# Nanobody substitutions against NADH-quinone oxidoreductase subunit C

The target is NADH-quinone oxidoreductase subunit C from the Bacteroidota/Chlorobiota group.

Target sequence: MNNEELKQKINTLTDKAEFSEEGSEFLNVIIPPEALHSLASSLKFDNDTKFDFLFCLSGVDWITHLMTVYHLTSTELKHTLVLKVKIHDRENPEVDTVCDLWRTAEFHEREVYDLFGIKFRNHPDLRRILLDDDWKGFPLRKDYKDEVNIVEF

Starting nanobody, numbered sequentially along the chain: QVQLQESGGGLEQPGGSLRLSCATSGVDFGLHILGWYRQAPGKQRELVATFLLTGKTKYADFVEGRFTISRDNAKNTVYLQMNGLRPEDTAVYYCHAIVFYLETSTEEHYWGQGTQVTVSS

Structure prediction before any mutation:
């Protein structure tokens, strides 16, 4: 599918999507956290989409909100989209895991958790990956201050 | 088996430069994080710079643009170029890898032996 066909298809799968193509080759789909797992599952298993490959999962801090960003491709159908989850709760940011859909997400979600503090509901082993378990704060957050960890010895 | 071997440490003056190298083996066939940590006496081991799973680089705030991580996949080597060295950069620098195993849902952490960097006046 091209970007317009994907947009039409996604509108049949959810009523919660916003779309952007500005400055991007790939269709960008923006959803709230509650829509993530249902839409992701449909994108993977629907015969018209078959998004079998998650090749990038990242976090973003826009100050006003956090975001998780999923780069999805179909190896069979040769189409790609960018799925974005807008998270307004900076104090308790949370989305559903997608590691049941794409196994590589298990480790990418731990990286995002470690650096941004975004929790992944139903993740089988959500813990830090780069930083020590007793590390205070999340270093890629815009409000991060490292003053507590500097003096811990 | 994964092996990491650092080189390039030594004694340098403030404002000087060093290039650390880490020869890697057994890392290139999968999902991994690869970078540099340091530990000064009496301090916790701290991240200096790393390649993330996304392929983007992360630098500690204290780096302040003075250090650059790079890699040469043909040589299986990761580098840390350190410019504008300061006495507070004195530490043991460790090459670090995290290798992820999807079939078992596990990861393994690997550390080099470390290379001493000493910055004196």
């Amino acid at each position: 599918m091209n970007n317009e066909e994907l947009k039409q298809k996604i509108n049949t799968l959810t009523d919660k999507a916003e779309f952007s193509e500005e400055g991007s080759e790939f269709l960008n789909v923006i959803i709230p956290p509650e829509a993530l797992h249902s839409l992701a599952s449909s994108l993977k298993f629907d015969n018209d989409t078959k998004f079998d490959f998650l090749f990038c999962l990242s976090g973003v801090d826009w100050i006003t909100h956090l975001m998780t960003v999923y780069h999805l491709t179909s190896t069979e159908l040769k189409h790609t989209l960018v799925l974005k989850v807008k998270i307004h709760d900076r104090e308790n940011p949370e989305v559903d895991t997608v590691c049941d859909l794409w196994r590589t997400a298990e480790f990418h979600e731990r990286e995002v958790y470690d650096l941004f503090g975004i929790k992944f509901r139903n993740h089988p082993d959500l813990r830090r990956i780069l930083l020590d378990d007793d590390w205070k704060g999340f270093p890629l957050r815009k409000d991060y201050k490292d003053e507590v960890n500097i003096v811990e010895f | 088996q994964v092996q990491l071997q650092e080189s390039g440490g030594g004694l340098e003056q403030p404002g000087g430069s060093l290039r650390l190298s880490c020869a890697t083996s057994g890392v290139d066939f999968g999902l991994h994080i690869l970078g540099w940590y340091r530990q000064a006496p009496g301090k916790q081991r701290e991240l200096v710079a790393t390649f993330l799973l996304t392929g983007k680089t992360k630098y500690a705030d204290f780096v302040e643009g003075r250090f650059t991580i790079s890699r040469d996949n043909a040589k299986n080597t990761v580098y840390l170029q350190m410019n504008g060295l300061r006495p507070e950069d004195t530490a043991v620098y460790y090459c670090h890898a995290i290798v992820f195993y999807l079939e078992t849902s596990t990861e393994e952490h690997y550390w080099g032996q470390g290379t001493q960097v000493t910055v004196s006046s």

All structures and effects on binding described here were predicted by computer, not measured.

## Glu107Ser

Replacing the nanobody's Glu107 with serine, in CDR3, was predicted to impair binding severely. The glutamate had formed salt bridges with the target's Arg110 and Arg127, which a short, neutral serine cannot do. The variant could not be placed reliably on the target, suggesting that this charge pairing anchored the loop. The starting design remained the current lead.

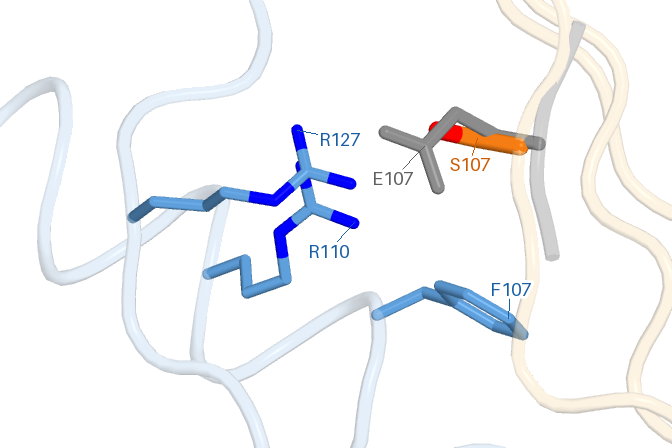
Glu107Ser overlaid on the earlier pose near target Phe107, Arg110 and Arg127, with the old side chain gray, the new one orange and target residues blue. Dashes in these pictures mark polar contacts in a single prediction; the text follows the consensus of the predictions, so the two can differ.

## Lys58Phe and Phe100Leu

Together, Lys58Phe in CDR2 and Phe100Leu in CDR3 were predicted to improve binding greatly. Lys58 had touched only the target's Leu140, whereas phenylalanine also reached Leu115 and Pro139, a nonpolar patch that plausibly suits a ring better than a charged side chain. Leu100 kept contact with target Phe107 but gave up Ile129. The nanobody's Leu47 and Thr50 also met target Leu131 and Leu130, respectively.

Neither substitution was tested alone, so the gain belonged to the pair, and both entered the current lead.

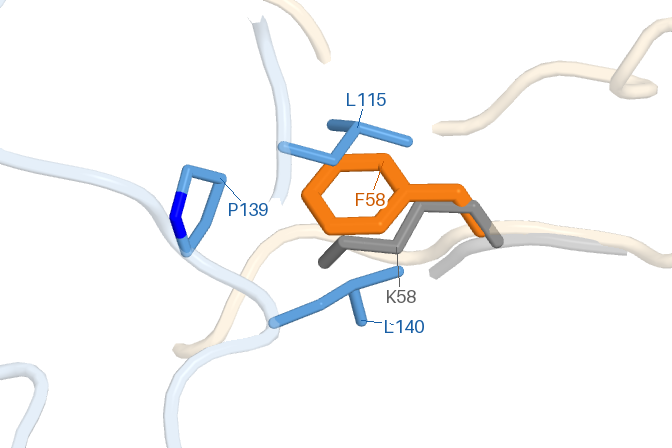
Lys58Phe with target Leu115, Pro139 and Leu140.

## Leu52Trp

A large predicted loss of binding followed Leu52Trp in CDR2. Leucine had rested against the target's Glu111 and Leu115, and tryptophan added Val112, Phe116 and Leu140. Touching more of the target did not help, perhaps because the bulky ring fitted awkwardly in a space suited to leucine.

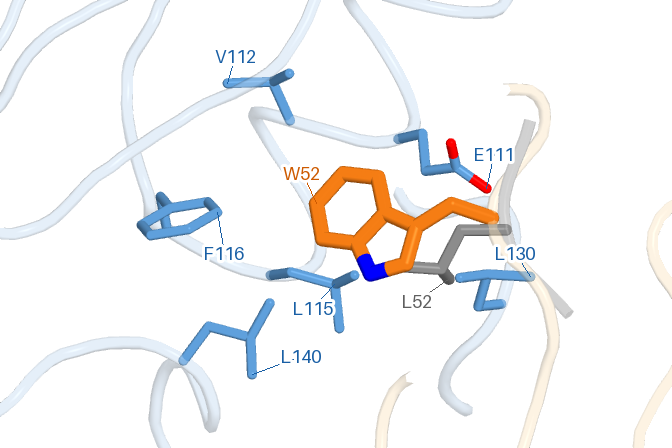
Leu52Trp with target Glu111, Val112, Leu115, Phe116, Leu130 and Leu140.

## Leu53Phe

Next door in CDR2, Leu53Phe was predicted to impair binding. Both residues lay against the target's helical Phe107, His108 and Glu111, and both made a backbone hydrogen bond to Glu111. These unchanged contacts did not explain the loss, and leucine stayed.

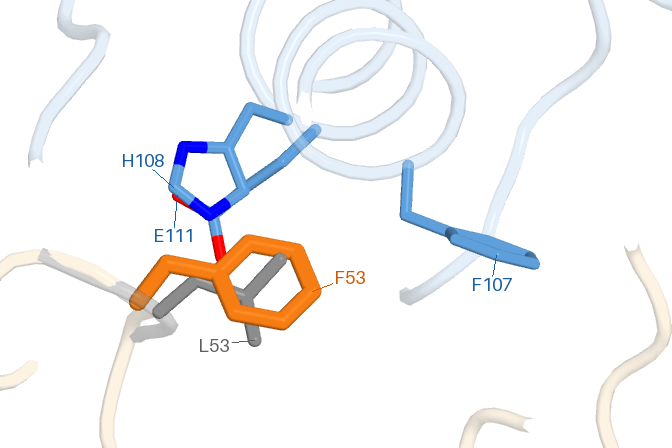
Leu53Phe with target Phe107, His108 and Glu111.

## Leu100Val

Predicted binding improved with Leu100Val. Like leucine, valine sat against the target's Phe107, and the nanobody's Glu107 now touched that ring too. The compact, branched side chain may have let CDR3 settle more comfortably. Val100 was carried into the current lead.

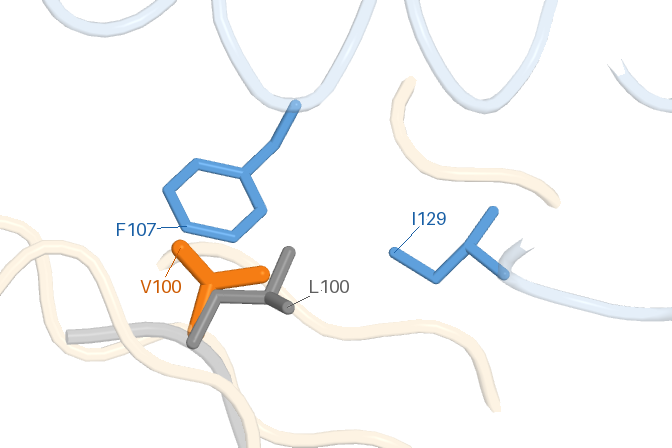
Leu100Val with target Phe107 and Ile129.

## Leu52Trp and Leu53Gln

Combining Leu52Trp with Leu53Gln was predicted to impair binding sharply. The nanobody shifted, and Trp52 took over Leu53's former place against target Phe107, His108 and Glu111, hydrogen bonding to the glutamate. Gln53 had no consistent partner.

The nanobody's Thr54 and Phe58 lost target Cys56 and Pro139, respectively, and new contacts from its Gln44 and Lys56 apparently did not compensate. Since Trp52 had already fared badly alone, glutamine's share of the loss was unclear.

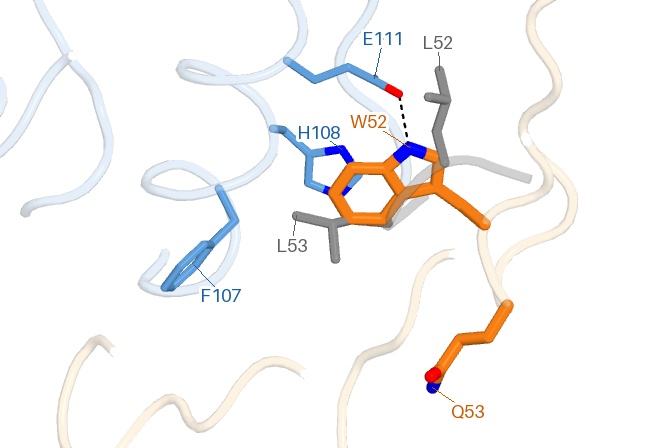
Leu52Trp and Leu53Gln with target Phe107, His108 and Glu111, the old binder overlaid on the new pose.

## Val100Arg

Val100Arg was predicted to impair binding heavily. Arginine preserved valine's contact with target Phe107 and added a salt bridge to Glu106, but it also brought a positive charge close to the target's Arg110. Meanwhile, the nanobody's Leu102 and Glu107 lost contact with Phe107. Repulsion and a disturbed loop may have outweighed the new ion pair.

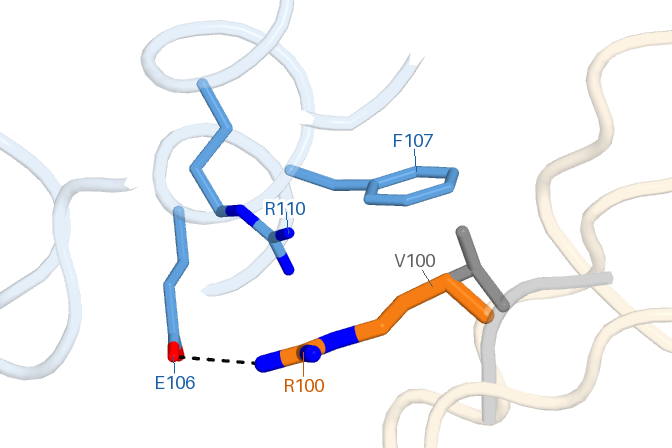
Val100Arg with target Glu106, Phe107 and Arg110.

## Val100Phe

Restoring the original residue with Val100Phe left predicted binding essentially unchanged. The ring touched target Ile129 as well as Phe107, while the nanobody's Ile98 lost Ile129, so the contacts may simply have traded places. The tie showed that smaller was not always better here, and hinted that Lys58Phe had driven the earlier paired gain. The current lead kept valine.

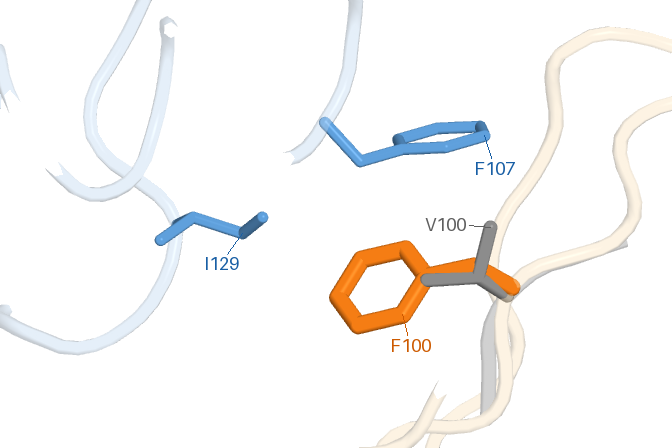
Val100Phe with target Phe107 and Ile129.

## Leu52Glu and Leu53Trp

Predicted binding fell steeply when Leu52Glu and Leu53Trp were introduced together. No dependable binding orientation emerged, so the new contacts were unknown. In the current lead's arrangement, Glu52 would have put a negative charge beside the target's Glu111, and Trp53 might have crowded the helix. Either could have contributed.

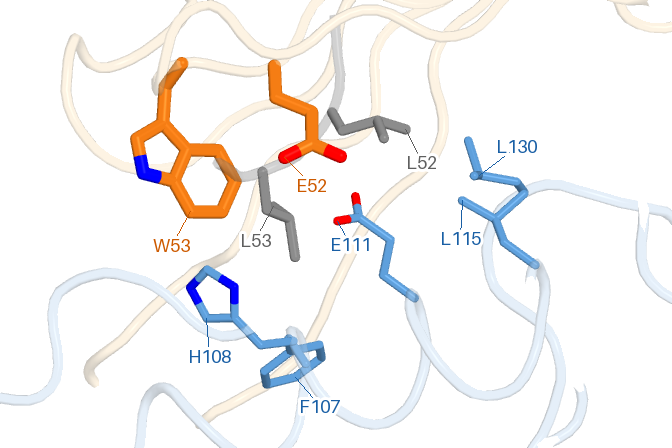
Leu52Glu and Leu53Trp overlaid on the earlier pose, with target Phe107, His108, Glu111, Leu115 and Leu130.

## Leu52His and Ile98Val

Pairing Leu52His in CDR2 with Ile98Val in CDR3 was predicted to impair binding substantially. His52 still met target Glu111 and Leu115, and Val98 still met Ile129, so the contacts offered little explanation. A more polar ring at 52 or a shorter side chain at 98 may have fitted less snugly, but the variant could not separate the two.

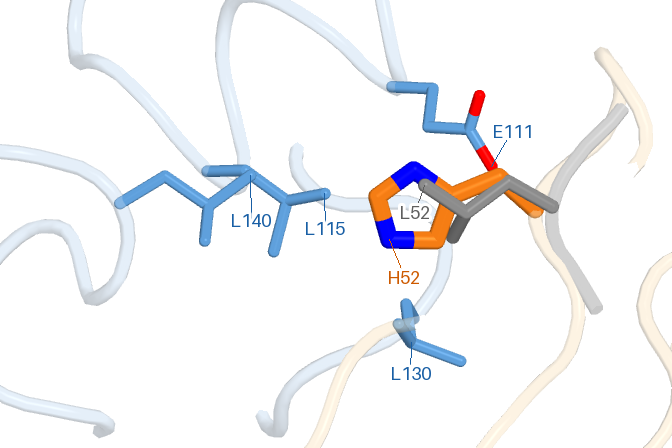
Leu52His with target Glu111, Leu115, Leu130 and Leu140.

## Phe58Tyr

Phe58Tyr made no appreciable difference to predicted binding. Tyrosine lay against the target's Pro139 and Leu140 just as phenylalanine had, suggesting that the ring did the work and the hydroxyl was merely tolerated. Phe58 was retained.

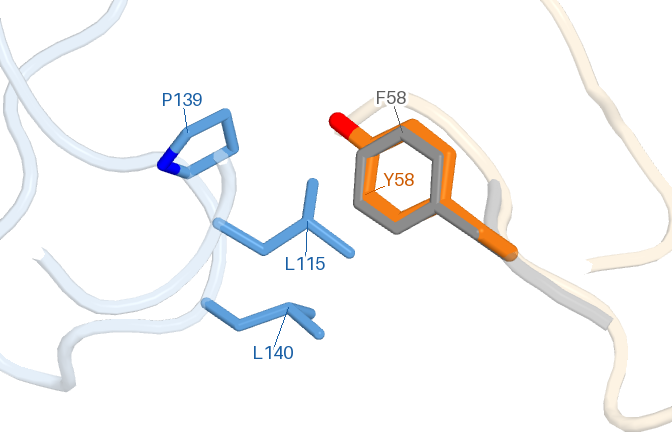
Phe58Tyr with target Leu115, Pro139 and Leu140.

## Val100Trp

With Val100Trp, the prediction was for impaired binding. Tryptophan reached target Glu106 in addition to Phe107. The nanobody's Leu31, Ile33 and Ile98 gained contact with Phe107, while its Leu102 and Glu107 lost it, the same losses seen with arginine. The position had accommodated phenylalanine, but the larger double ring may have displaced the rest of the loop.

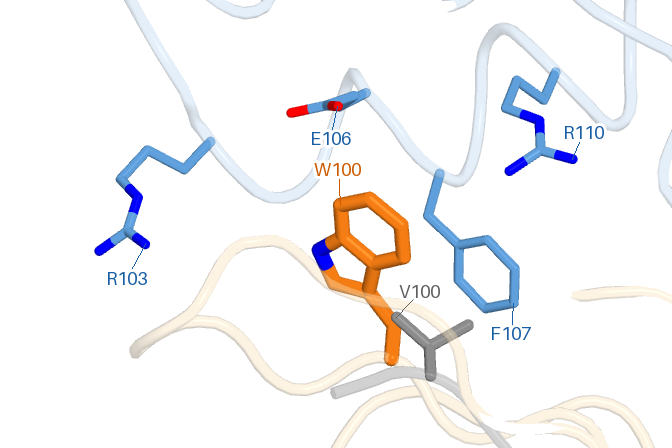
Val100Trp with target Arg103, Glu106, Phe107 and Arg110.

## Phe29Ser

In CDR1, Phe29Ser was predicted to improve binding. Neither residue made lasting contact with the target, and the nanobody's Glu107 actually lost its contact with target Phe107. The interface therefore did not explain the gain, which may have come indirectly from the shape of CDR1. Ser29 joined the current lead.

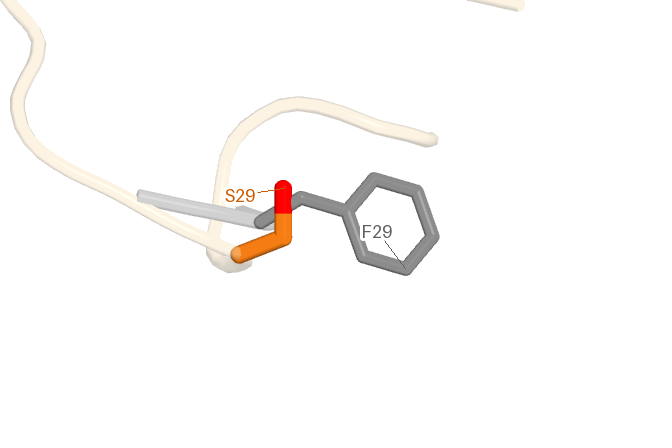
Phe29Ser, with no target residue near enough to be drawn.

## Phe58Met

The Phe58Met substitution was predicted to impair binding. In the current lead, Phe58 touched target Leu115, Leu130, Pro139 and Leu140, and methionine kept all but Leu130. The nanobody's Ile98 picked up Leu130, while its Ile33 lost Ile129. Given the tolerance for tyrosine, a flat ring seemed to cover this patch better than a flexible chain.

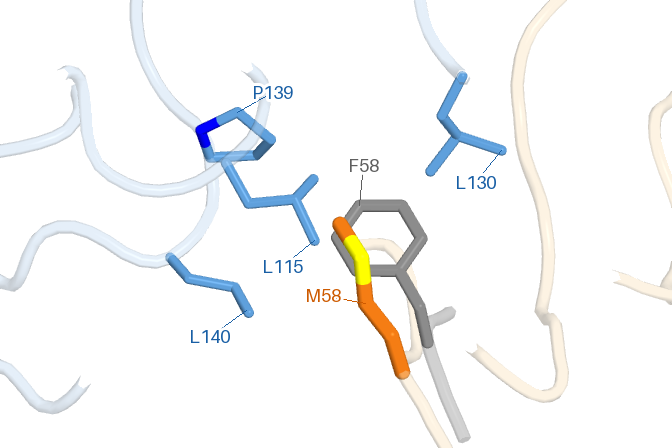
Phe58Met with target Leu115, Leu130, Pro139 and Leu140.

## Leu31Met

Predicted binding stayed about level after Leu31Met in CDR1. Leucine had only grazed the target's Thr104, Phe107 and His108, while methionine made firmer contact with Thr104 and His108. That extra contact, apparently at the edge of the interface, brought no clear benefit, and Leu31 remained.

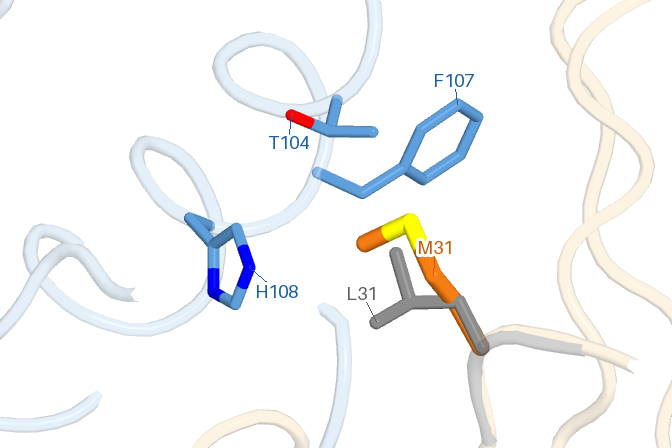
Leu31Met with target Thr104, Phe107 and His108.

## Leu102Lys

Leu102Lys in CDR3 yielded a variant with weaker predicted binding. The backbone hydrogen bond to target Arg103 survived, but leucine's side-chain contacts with Arg103, Thr104 and Phe107 disappeared. Lysine probably made a poor replacement for that nonpolar surface, particularly beside a positively charged arginine.

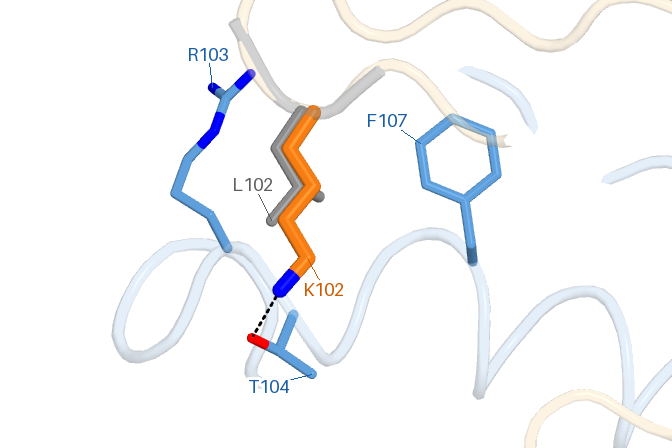
Leu102Lys with target Arg103, Thr104 and Phe107.

## Leu53Lys

Leu53Lys was predicted to impair binding drastically. Lysine kept target His108 and Glu111, including the backbone hydrogen bond, but lost Phe107 and formed no salt bridge with the nearby glutamate. The nanobody's Ile33 also lost target Ile129. Considered alongside Leu53Phe, this suggested that the site needed both leucine's nonpolar character and its shape.

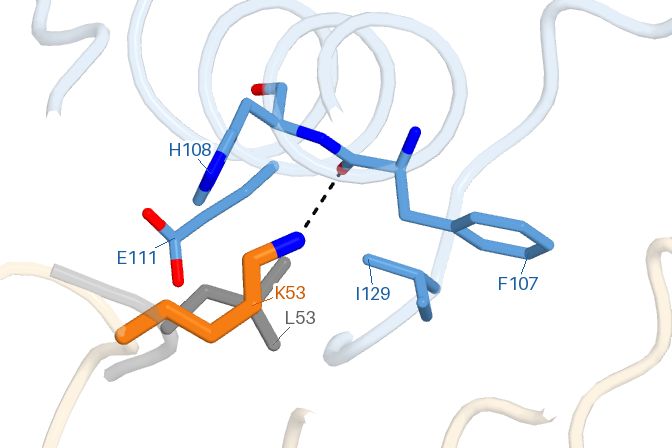
Leu53Lys with target Phe107, His108, Glu111 and Ile129.

## Leu52Phe and Lys56Arg

The CDR2 pair Leu52Phe and Lys56Arg caused a large drop in predicted binding. Phe52 added target Leu130 and Leu140 to leucine's partners, Glu111 and Leu115. Lys56 had only brushed target Ser58, whereas arginine hydrogen bonded to the backbone of Gly59 and touched Leu140. The added contacts did not account for the loss. Bulk at 52 was a plausible cause, as with tryptophan, although Arg56 could not be ruled out.

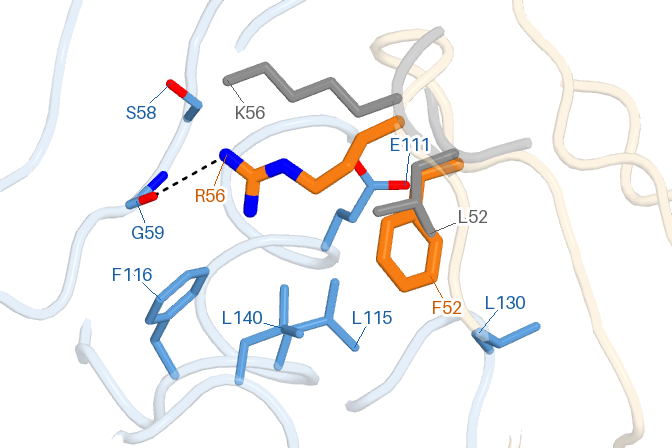
Leu52Phe and Lys56Arg with target Ser58, Gly59, Glu111, Leu115, Phe116, Leu130 and Leu140.

## What the target wants from a binder

The best design overall carried Phe29Ser, Lys58Phe and Phe100Val. Its interface was modelled with confidence, and it was predicted to bind far better than the starting nanobody.

Final sequence: QVQLQESGGGLEQPGGSLRLSCATSGVDSGLHILGWYRQAPGKQRELVATFLLTGKTFYADFVEGRFTISRDNAKNTVYLQMNGLRPEDTAVYYCHAIVVYLETSTEEHYWGQGTQVTVSS

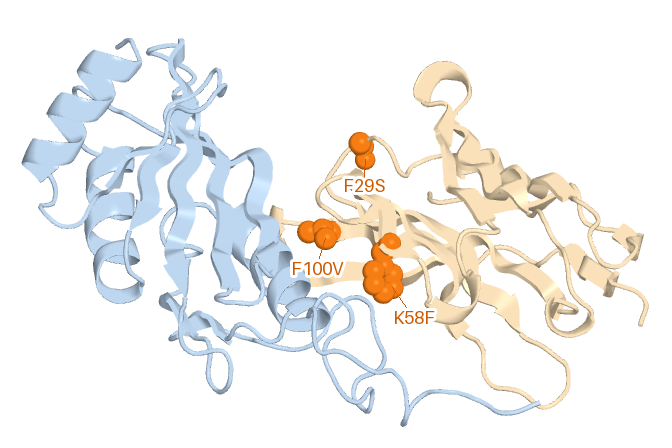
The final complex, with the target pale blue, the binder pale orange and the side chains that differ from the start as orange spheres.

The predictions favored nonpolar side chains of the right shape, together with one well-placed negative charge. In CDR2, that meant Leu52 against target Glu111 and Leu115, Leu53 against target Phe107, His108 and Glu111, and phenylalanine or tyrosine at 58 over the target's Pro139 and Leu140.

In CDR3, they favored valine or phenylalanine at 100 against target Phe107, Leu102 against target Arg103, Thr104 and Phe107, and Glu107 paired with target Arg110 and Arg127. In CDR1, Ser29 was preferred without touching the target, and position 31 accepted leucine or methionine. Hydrogen bonds from the nanobody's Tyr37 to the target's Leu130 backbone, and from its Ser105 to target Glu106, were present in both the starting and final designs but were never tested.

The predictions argued against removing the charge of the nanobody's Glu107, placing positive charges at 53, 100 or 102, and using tryptophan at 52 or 100. Every variant that replaced Leu52 or Leu53 fared worse, even when it touched more of the target, so fit appeared to matter more than added contact.